A leucine lies on the face of a β-sheet, with small alanines and a lysine for neighbors. It belongs to the target, a ubiquitin-like domain-containing protein from Anolis, and its partner here is a helical minibinder of 93 residues. All structures and changes in binding come from a computational model, and none is measured.

Target sequence: MAMRLHFKMLTGEVHTLTVSPNHTMWEVKVLLERKMGCRRYHQKLAAEAGSGIDLRDASSVASCGLHSGDTLALLVKVEEPIPIFLRNDRGHLRAYQVMPSEAVADFKARVQQQEHVQAGQYWLLYEGKPLENGSLADYGIAPEGTIYLKLRVRGG

Starting binder: QSRSDEIFKDFLEQIKLHLRKFRKKGLHSPSGRKKYERFKKNVYKRMRVFNLDGYPEVERLLKEVEKKSDKKDDKDEKDDEEEEEEKKKLKRQ

Predicted starting complex, target first:
Amino acid sequence: MAMRLHFKMLTGEVHTLTVSPNHTMWEVKVLLERKMGCRRYHQKLAAEAGSGIDLRDASSVASCGLHSGDTLALLVKVEEPIPIFLRNDRGHLRAYQVMPSEAVADFKARVQQQEHVQAGQYWLLYEGKPLENGSLADYGIAPEGTIYLKLRVRGG
Amino acid sequence: QSRSDEIFKDFLEQIKLHLRKFRKKGLHSPSGRKKYERFKKNVYKRMRVFNLDGYPEVERLLKEVEKKSDKKDDKDEKDDEEEEEEKKKLKRQ
Repeated sequence: MAMRLHFKMLTGEVHTLTVSPNHTMWEVKVLLERKMGCRRYHQKLAAEAGSGIDLRDASSVASCGLHSGDTLALLVKVEEPIPIFLRNDRGHLRAYQVMPSEAVADFKARVQQQEHVQAGQYWLLYEGKPLENGSLADYGIAPEGTIYLKLRVRGG
Repeated sequence: QSRSDEIFKDFLEQIKLHLRKFRKKGLHSPSGRKKYERFKKNVYKRMRVFNLDGYPEVERLLKEVEKKSDKKDDKDEKDDEEEEEEKKKLKRQ
């Protein structure tokens, strides 16, 4: 017996799956991963018309009280690469693809190779903040955002 | 509570990621403002679905974006347009 469920993203985008009432929510997440590329471990689901705040993986579609045509809210932790730009010290713009979880140190290593700079010669700036440690996500770097490369002048 | 905190953490990260777009350029045009208002509506709907109304950080963050957007004026808009054109060139490659 087939059911249609709608999965609504934070942006308002809706995706539809055909599922069985006997599918577990884990199996639904597998189908969503296959369809959308978002990892099942990063998905959280809640029924818009029910009392389920975060539907449990082991629960079946039927046991969650879901019916054909119901809409679920889908929350996905983002682990997709995002495009960003680097403006170097000469004003040239370079395109990079980065993972939000990428370590600043790893990103700096890529910049050093690409822009032909060495550790200690430069620092990177995003929205007025120097990138020092942690991940790119810790600095709130947005898709298509610009990171500025600045050469150290003295003491550097 | 622990489960609610975990859900809220992921939710807040998603909001921050999308808000960076609106901070740079989206609120100064009618199209951008419309997209932002739709996003904001979706954010509040999802707070209710996940029972996150007890977390004040989202409202504060949205107000900060709206306040900063109101202060971005003609000078910032010109620089952003030039940068956006340059970015479009790079995407073609």

That leucine is the target's Leu75, and the binder's Asp10, Phe11 and Phe50 gather around it. The binder's first helix also forms salt bridges with target Lys44 and Asp54, while its second crosses target Leu10 and Ala73. Its fourth helix reaches a separate patch around target Phe85.

## Round 1: D10N and R20Y

The pair modeled here is D10N with R20Y, and it appears to impair binding. Binder Asp10 forms a salt bridge with target Lys44, which neutral asparagine cannot do, whereas binder Arg20 has no lasting contact. The lost charge is a plausible cause, but the variant cannot be placed reliably. The starting design remains the running best.

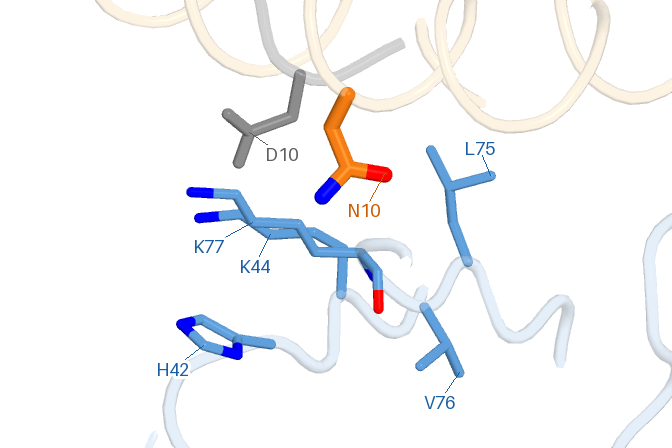
D10N beside target Lys44, Leu75 and Lys77, with the old side chain gray, the new one orange and target residues blue. In every panel, a dashed line is a polar contact in that particular model; a bond that most other predictions lack is treated as absent in the text.

## Round 2: E6Q

With E6Q, the predicted complex seems more loosely bound, and the mutation is dropped. Glu6, on the binder's first helix, only grazes target Lys44, although opposite charges can attract without close contact. That explanation is tentative, since the variant's position on the target is uncertain.

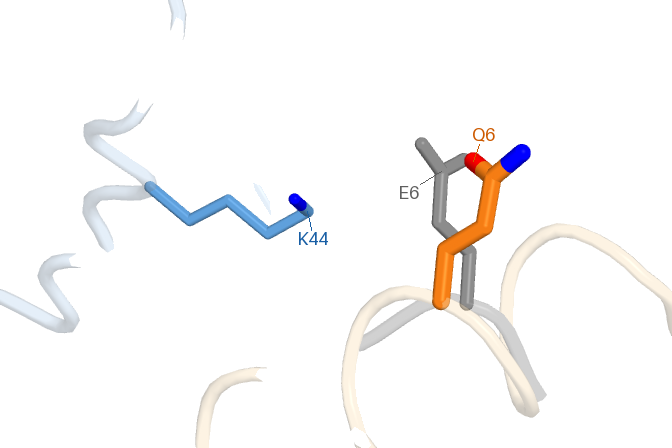
E6Q near target Lys44, with the variant laid onto the earlier design's pose.

## Round 3: K75G and E83D

Together, K75G and E83D are predicted to leave the complex about as stable as before. On the binder's fourth helix, residue 83 trades hydrogen bonds to target Thr146 and Tyr148 for a salt bridge to target Arg87, perhaps an even exchange. Binder residue 75 makes no consistent contact in either form. Neither mutation is kept.

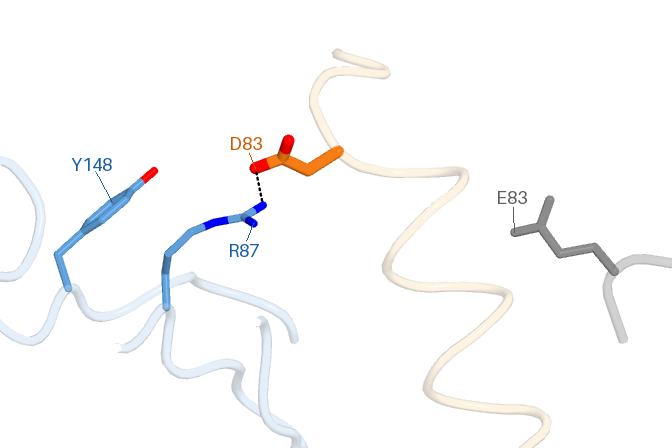
E83D with target Arg87 and Tyr148, the old binder laid onto the new pose.

## Round 4: V49I

In the model, V49I renders the binder stickier toward the target. Val49, on the binder's second helix, rests against target Glu48. Isoleucine holds that contact and also reaches target Ala73, so its extra carbon probably fills space left by the small alanine. This variant becomes the running best.

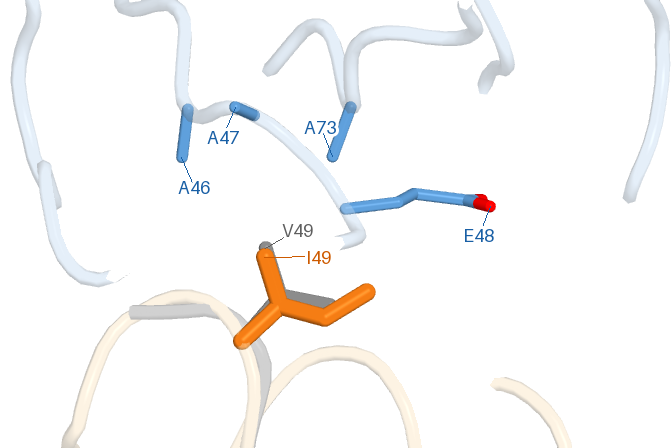
V49I beside target Ala46, Glu48 and Ala73.

## Round 5: Q14S and R46F

Predicted binding under Q14S and R46F is greatly improved. Binder Arg46 hydrogen-bonds to the target backbone at Lys8, Met9 and Leu74, but holds a charge among hydrophobic side chains. Phenylalanine gives up those bonds, stays against target Met9, Leu10 and Ala73, and extends the packing to Leu74 and Leu75.

Binder residue 14 loses its hydrogen bond to the backbone of target Val76 while still touching target Val78. The nonpolar ring is the likelier source of the gain, though neither mutation is tested alone. Both are carried forward.

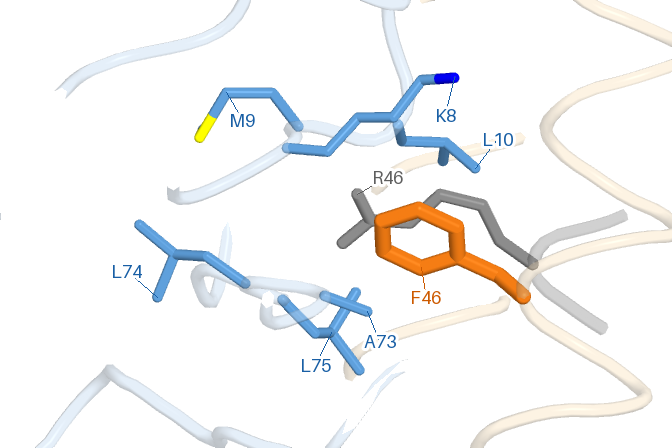
R46F among target Met9, Leu10, Ala73, Leu74 and Leu75.

## Round 6: I7L and L90G

The modeled complex bearing I7L and L90G is likely no tighter or looser than the running best. Binder Leu7 keeps isoleucine's contact with target Lys44 and adds Leu75, but the salt bridges of binder Arg3 and Asp10 disappear, possibly offsetting the gain. Binder residue 90 has no stable contact by now, as leucine or glycine. Both mutations are set aside.

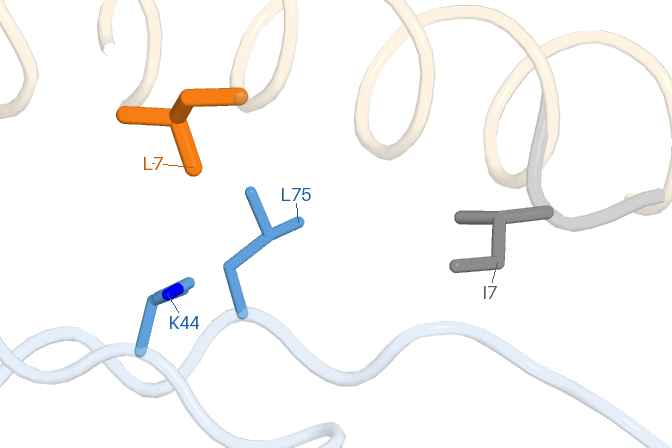
I7L with target Lys44 and Leu75, the old binder laid onto the new pose.

## Round 7: R3V and E86Q

When R3V and E86Q are modeled, they appear to leave binding unaffected. Valine forfeits the salt bridge from binder Arg3 to target Asp54, while binder Glu6 gains one with target Lys44. Binder residue 86 stays disengaged. The Arg3 bridge therefore seems dispensable or replaceable, and the running best stands.

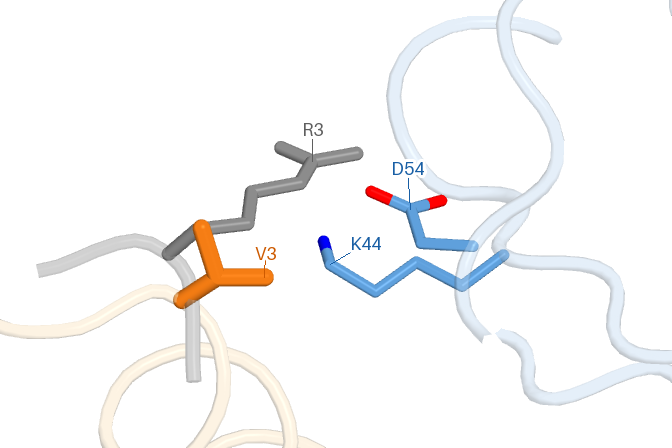
R3V near target Lys44 and Asp54.

## Round 8: F11Y and I15E

With F11Y and I15E, the computed complex seems far more loosely bound. Binder Phe11 lies against target Leu10 and Leu75. Tyrosine leaves Leu10 and hydrogen-bonds to the backbone of target His42, while binder Arg3, Glu6 and Ile7 lose contacts. Binder Glu15 puts a charge near target Leu10, which isoleucine only brushes. Either polar group could disturb this hydrophobic patch, and the pair is discarded.

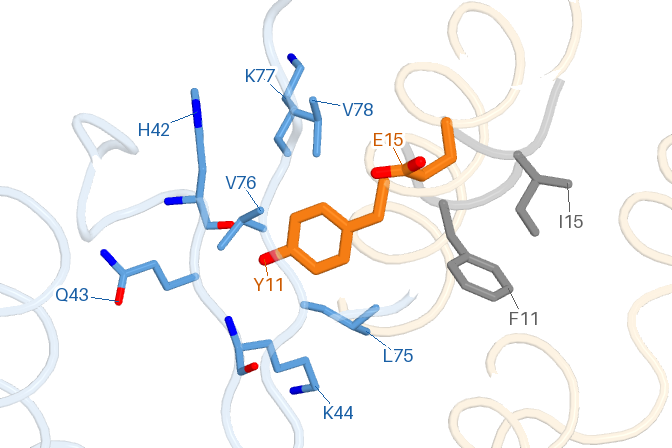
F11Y and I15E with target His42, Lys44, Leu75 and Val78, the old binder laid onto the new pose.

## Round 9: L17W and K91Y

The predicted outcome of L17W and K91Y is essentially unchanged stability. Binder Trp17 covers target Val78 and Glu80, as leucine does, and adds a hydrogen bond to Glu80. Binder residue 91 goes from skimming target Phe85 to leaning on Gln97, while binder His18 loses touch with target Thr11. These peripheral changes apparently add up to little and are not retained.

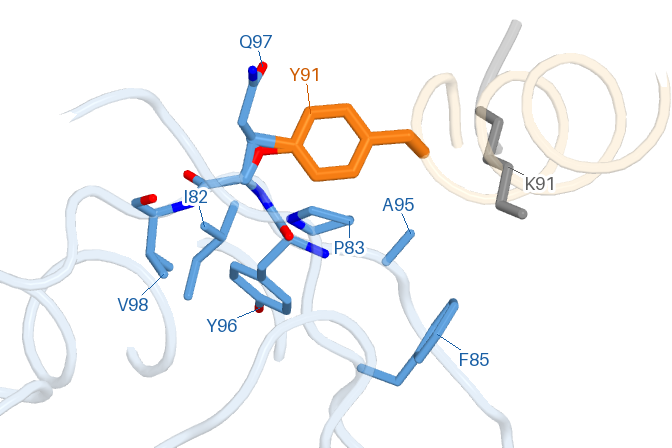
K91Y near target Phe85 and Gln97.

## Round 10: E6Q

Tried on the current running best, E6Q renders the modeled binder less sticky. Binder Glu6 now lies against target Lys44, and glutamine lets go of it; the contact between binder His18 and target Thr11 also lapses. Two losses from the same lone mutation suggest that the negative charge matters, and Glu6 stays.

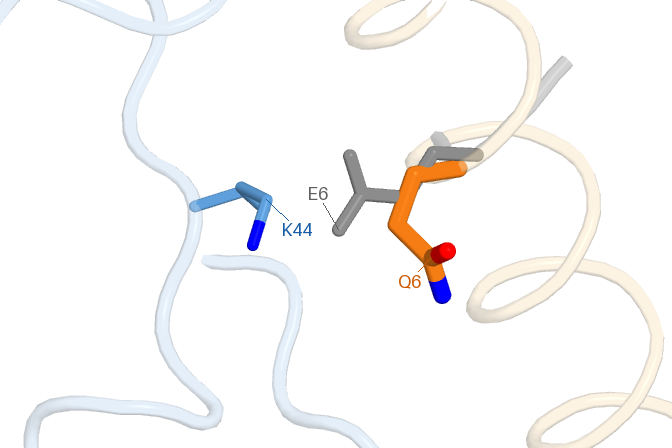
E6Q beside target Lys44.

## Round 11: N51A

Computed binding under N51A is preserved. Asn51, in a binder loop, scarcely reaches target Ile53, so there is probably little to lose when alanine withdraws. Elsewhere, binder Glu6 gains a salt bridge to target Lys44, and binder Ser14 and Val43 lose packing. The mutation is not adopted.

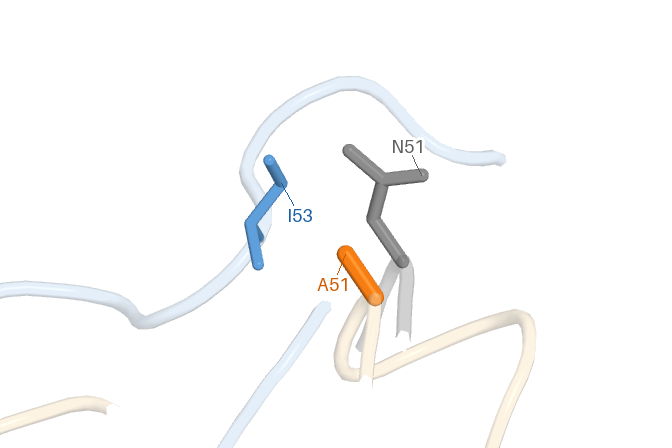
N51A beside target Ile53.

## Round 12: F46M and E84H

The predicted complex bearing F46M and E84H is likely about as tight as the running best. Binder Met46 retains the ring's contacts with target Met9, Leu10 and Leu75, though not Ala73 and Leu74. Binder residue 84 remains outside the interface. A flexible hydrophobic chain can apparently stand in for the ring, but the running best is unchanged.

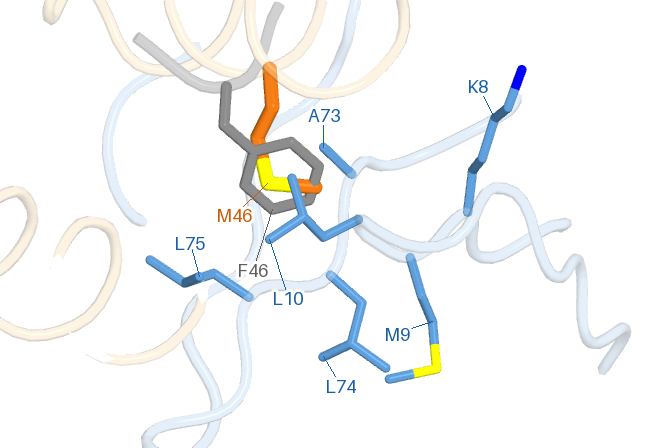
F46M among target Met9, Leu10, Ala73 and Leu75.

## Round 13: F46L and F50W

Modeled together, F46L and F50W appear to impair binding severely. Of phenylalanine's partners, binder Leu46 keeps only target Leu10, suggesting that it lacks the reach of phenylalanine or methionine. Binder Trp50 keeps the old ring's contacts and adds target Asp54, but its bulk may displace neighbors: binder Asn42 loses a hydrogen bond and binder Ile49 leaves target Ala46. The two effects cannot be separated, and neither mutation survives.

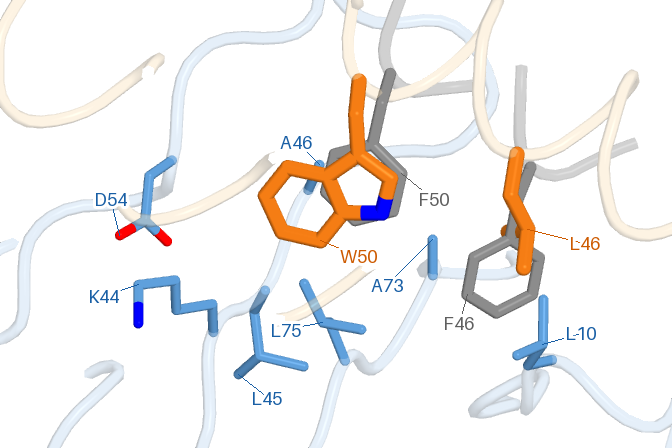
F50W and F46L with target Leu10, Lys44, Ala46, Asp54 and Leu75.

## Round 14: D10Q and F46Y

With D10Q and F46Y, the modeled complex seems much more loosely bound. Binder Gln10 exchanges the salt bridge to target Lys44 for hydrogen bonds to the backbone of His42 and Leu75. Binder Tyr46 keeps the ring's packing and bonds to the target backbone at Lys8, Met9, Leu10 and Leu74. The new bonds may fail to repay the lost charge pair or the cost of stripping water from a hydroxyl. Both mutations are rejected.

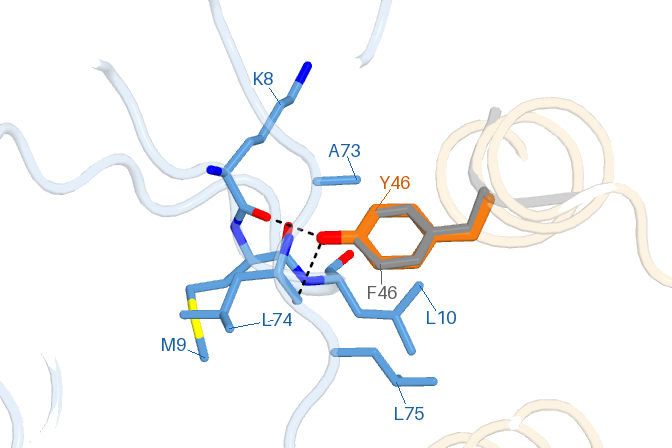
F46Y among target Lys8, Met9, Leu10 and Leu74.

## Round 15: K45D and L90F

The combination of K45D and L90F is predicted to stabilize the complex. Binder Lys45 forms a salt bridge with target Glu48 but also sits near the positive charge of target Lys8. Aspartate gives up the bridge and removes the repulsion, making only slight contact with Lys8. Binder residue 90 has no persistent partner before or after, so charge relief is the more plausible cause, though it is not isolated. Both mutations enter the running best.

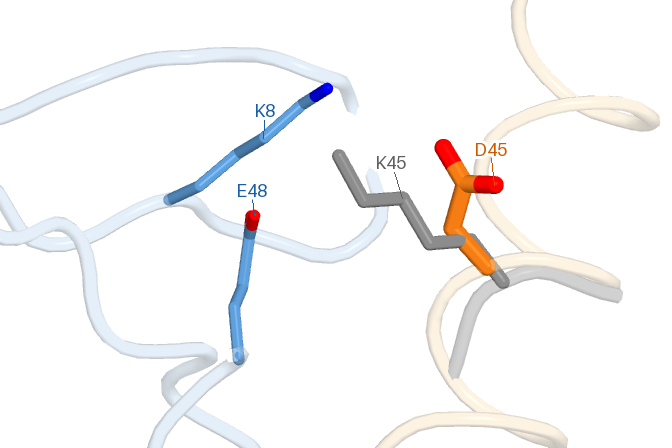
K45D with target Lys8 and Glu48.

## Round 16: E13R

In the prediction, E13R renders the binder no more or less sticky. On the binder's first helix, Glu13 hardly meets target Val78, whereas arginine lies against it and hydrogen-bonds to its backbone. The contacts do not explain why this brings no gain. Glu13 is retained.

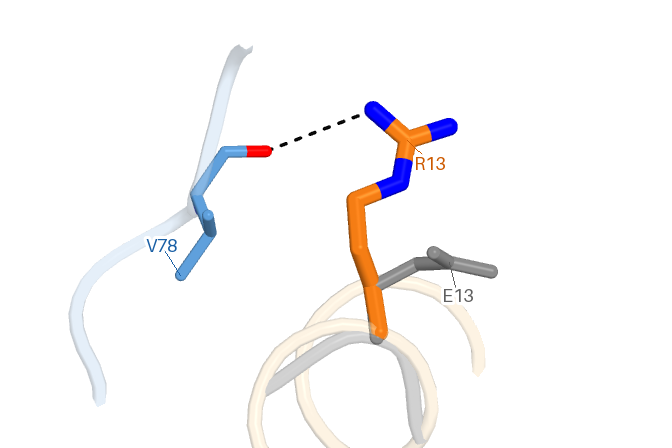
E13R beside target Val78.

## Round 17: D10Y and F50I

The computed complex bearing D10Y and F50I is likely far looser than the running best. Binder Phe50 spans target Lys44, Leu45, Ala46, Ala73 and Leu75, while the smaller isoleucine makes only glancing contacts. Binder Tyr10 rests on target Lys44, Leu75 and Lys77 but cannot form aspartate's salt bridge. Both losses may contribute, and the variant is dropped.

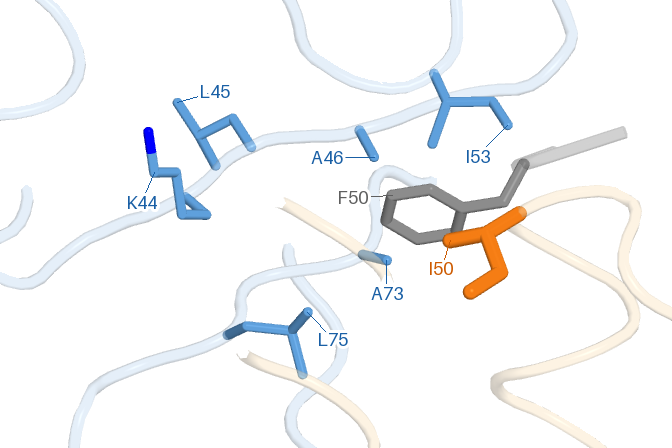
F50I among target Lys44, Ala46, Ile53, Ala73 and Leu75.

## What the target favors

The best design overall comes from round 15. It carries Q14S, K45D, R46F, V49I and L90F, has a confidently modeled interface, and is predicted to bind far better than the start.

Final binder: QSRSDEIFKDFLESIKLHLRKFRKKGLHSPSGRKKYERFKKNVYDFMRIFNLDGYPEVERLLKEVEKKSDKKDDKDEKDDEEEEEEKKKFKRQ

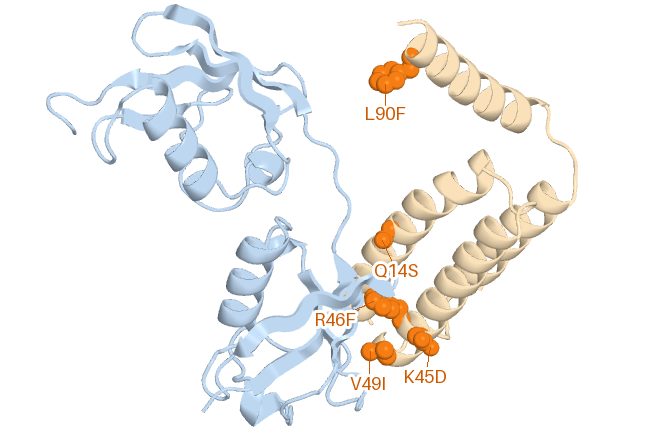
The final complex, with the target pale blue, the binder pale orange and side chains that differ from the start as orange spheres.

The predictions favor a hydrophobic core from binder positions 11, 46, 49 and 50, covering target Leu10, Ala46, Ala73 and Leu75. Phenylalanine suits positions 11 and 50, phenylalanine or methionine suits 46, and isoleucine improves on valine at 49. At the rim, they favor the binder's acidic Glu6 and Asp10 near target Lys44, and probably aspartate over lysine at 45, near target Lys8. The mutations tried at binder positions 3, 7, 13, 17 and 51 matter little, and the fourth helix is absent from the final interface.

The predictions argue against tyrosine at binder positions 11 and 46, glutamate at 15, leucine at 46, a larger or smaller side chain at 50, and neutral replacements at 6 and 10. Except at position 6, these warnings rest on paired mutations. Across the series, close nonpolar fit and compatible charges are better guides to predicted binding than added hydrogen bonds.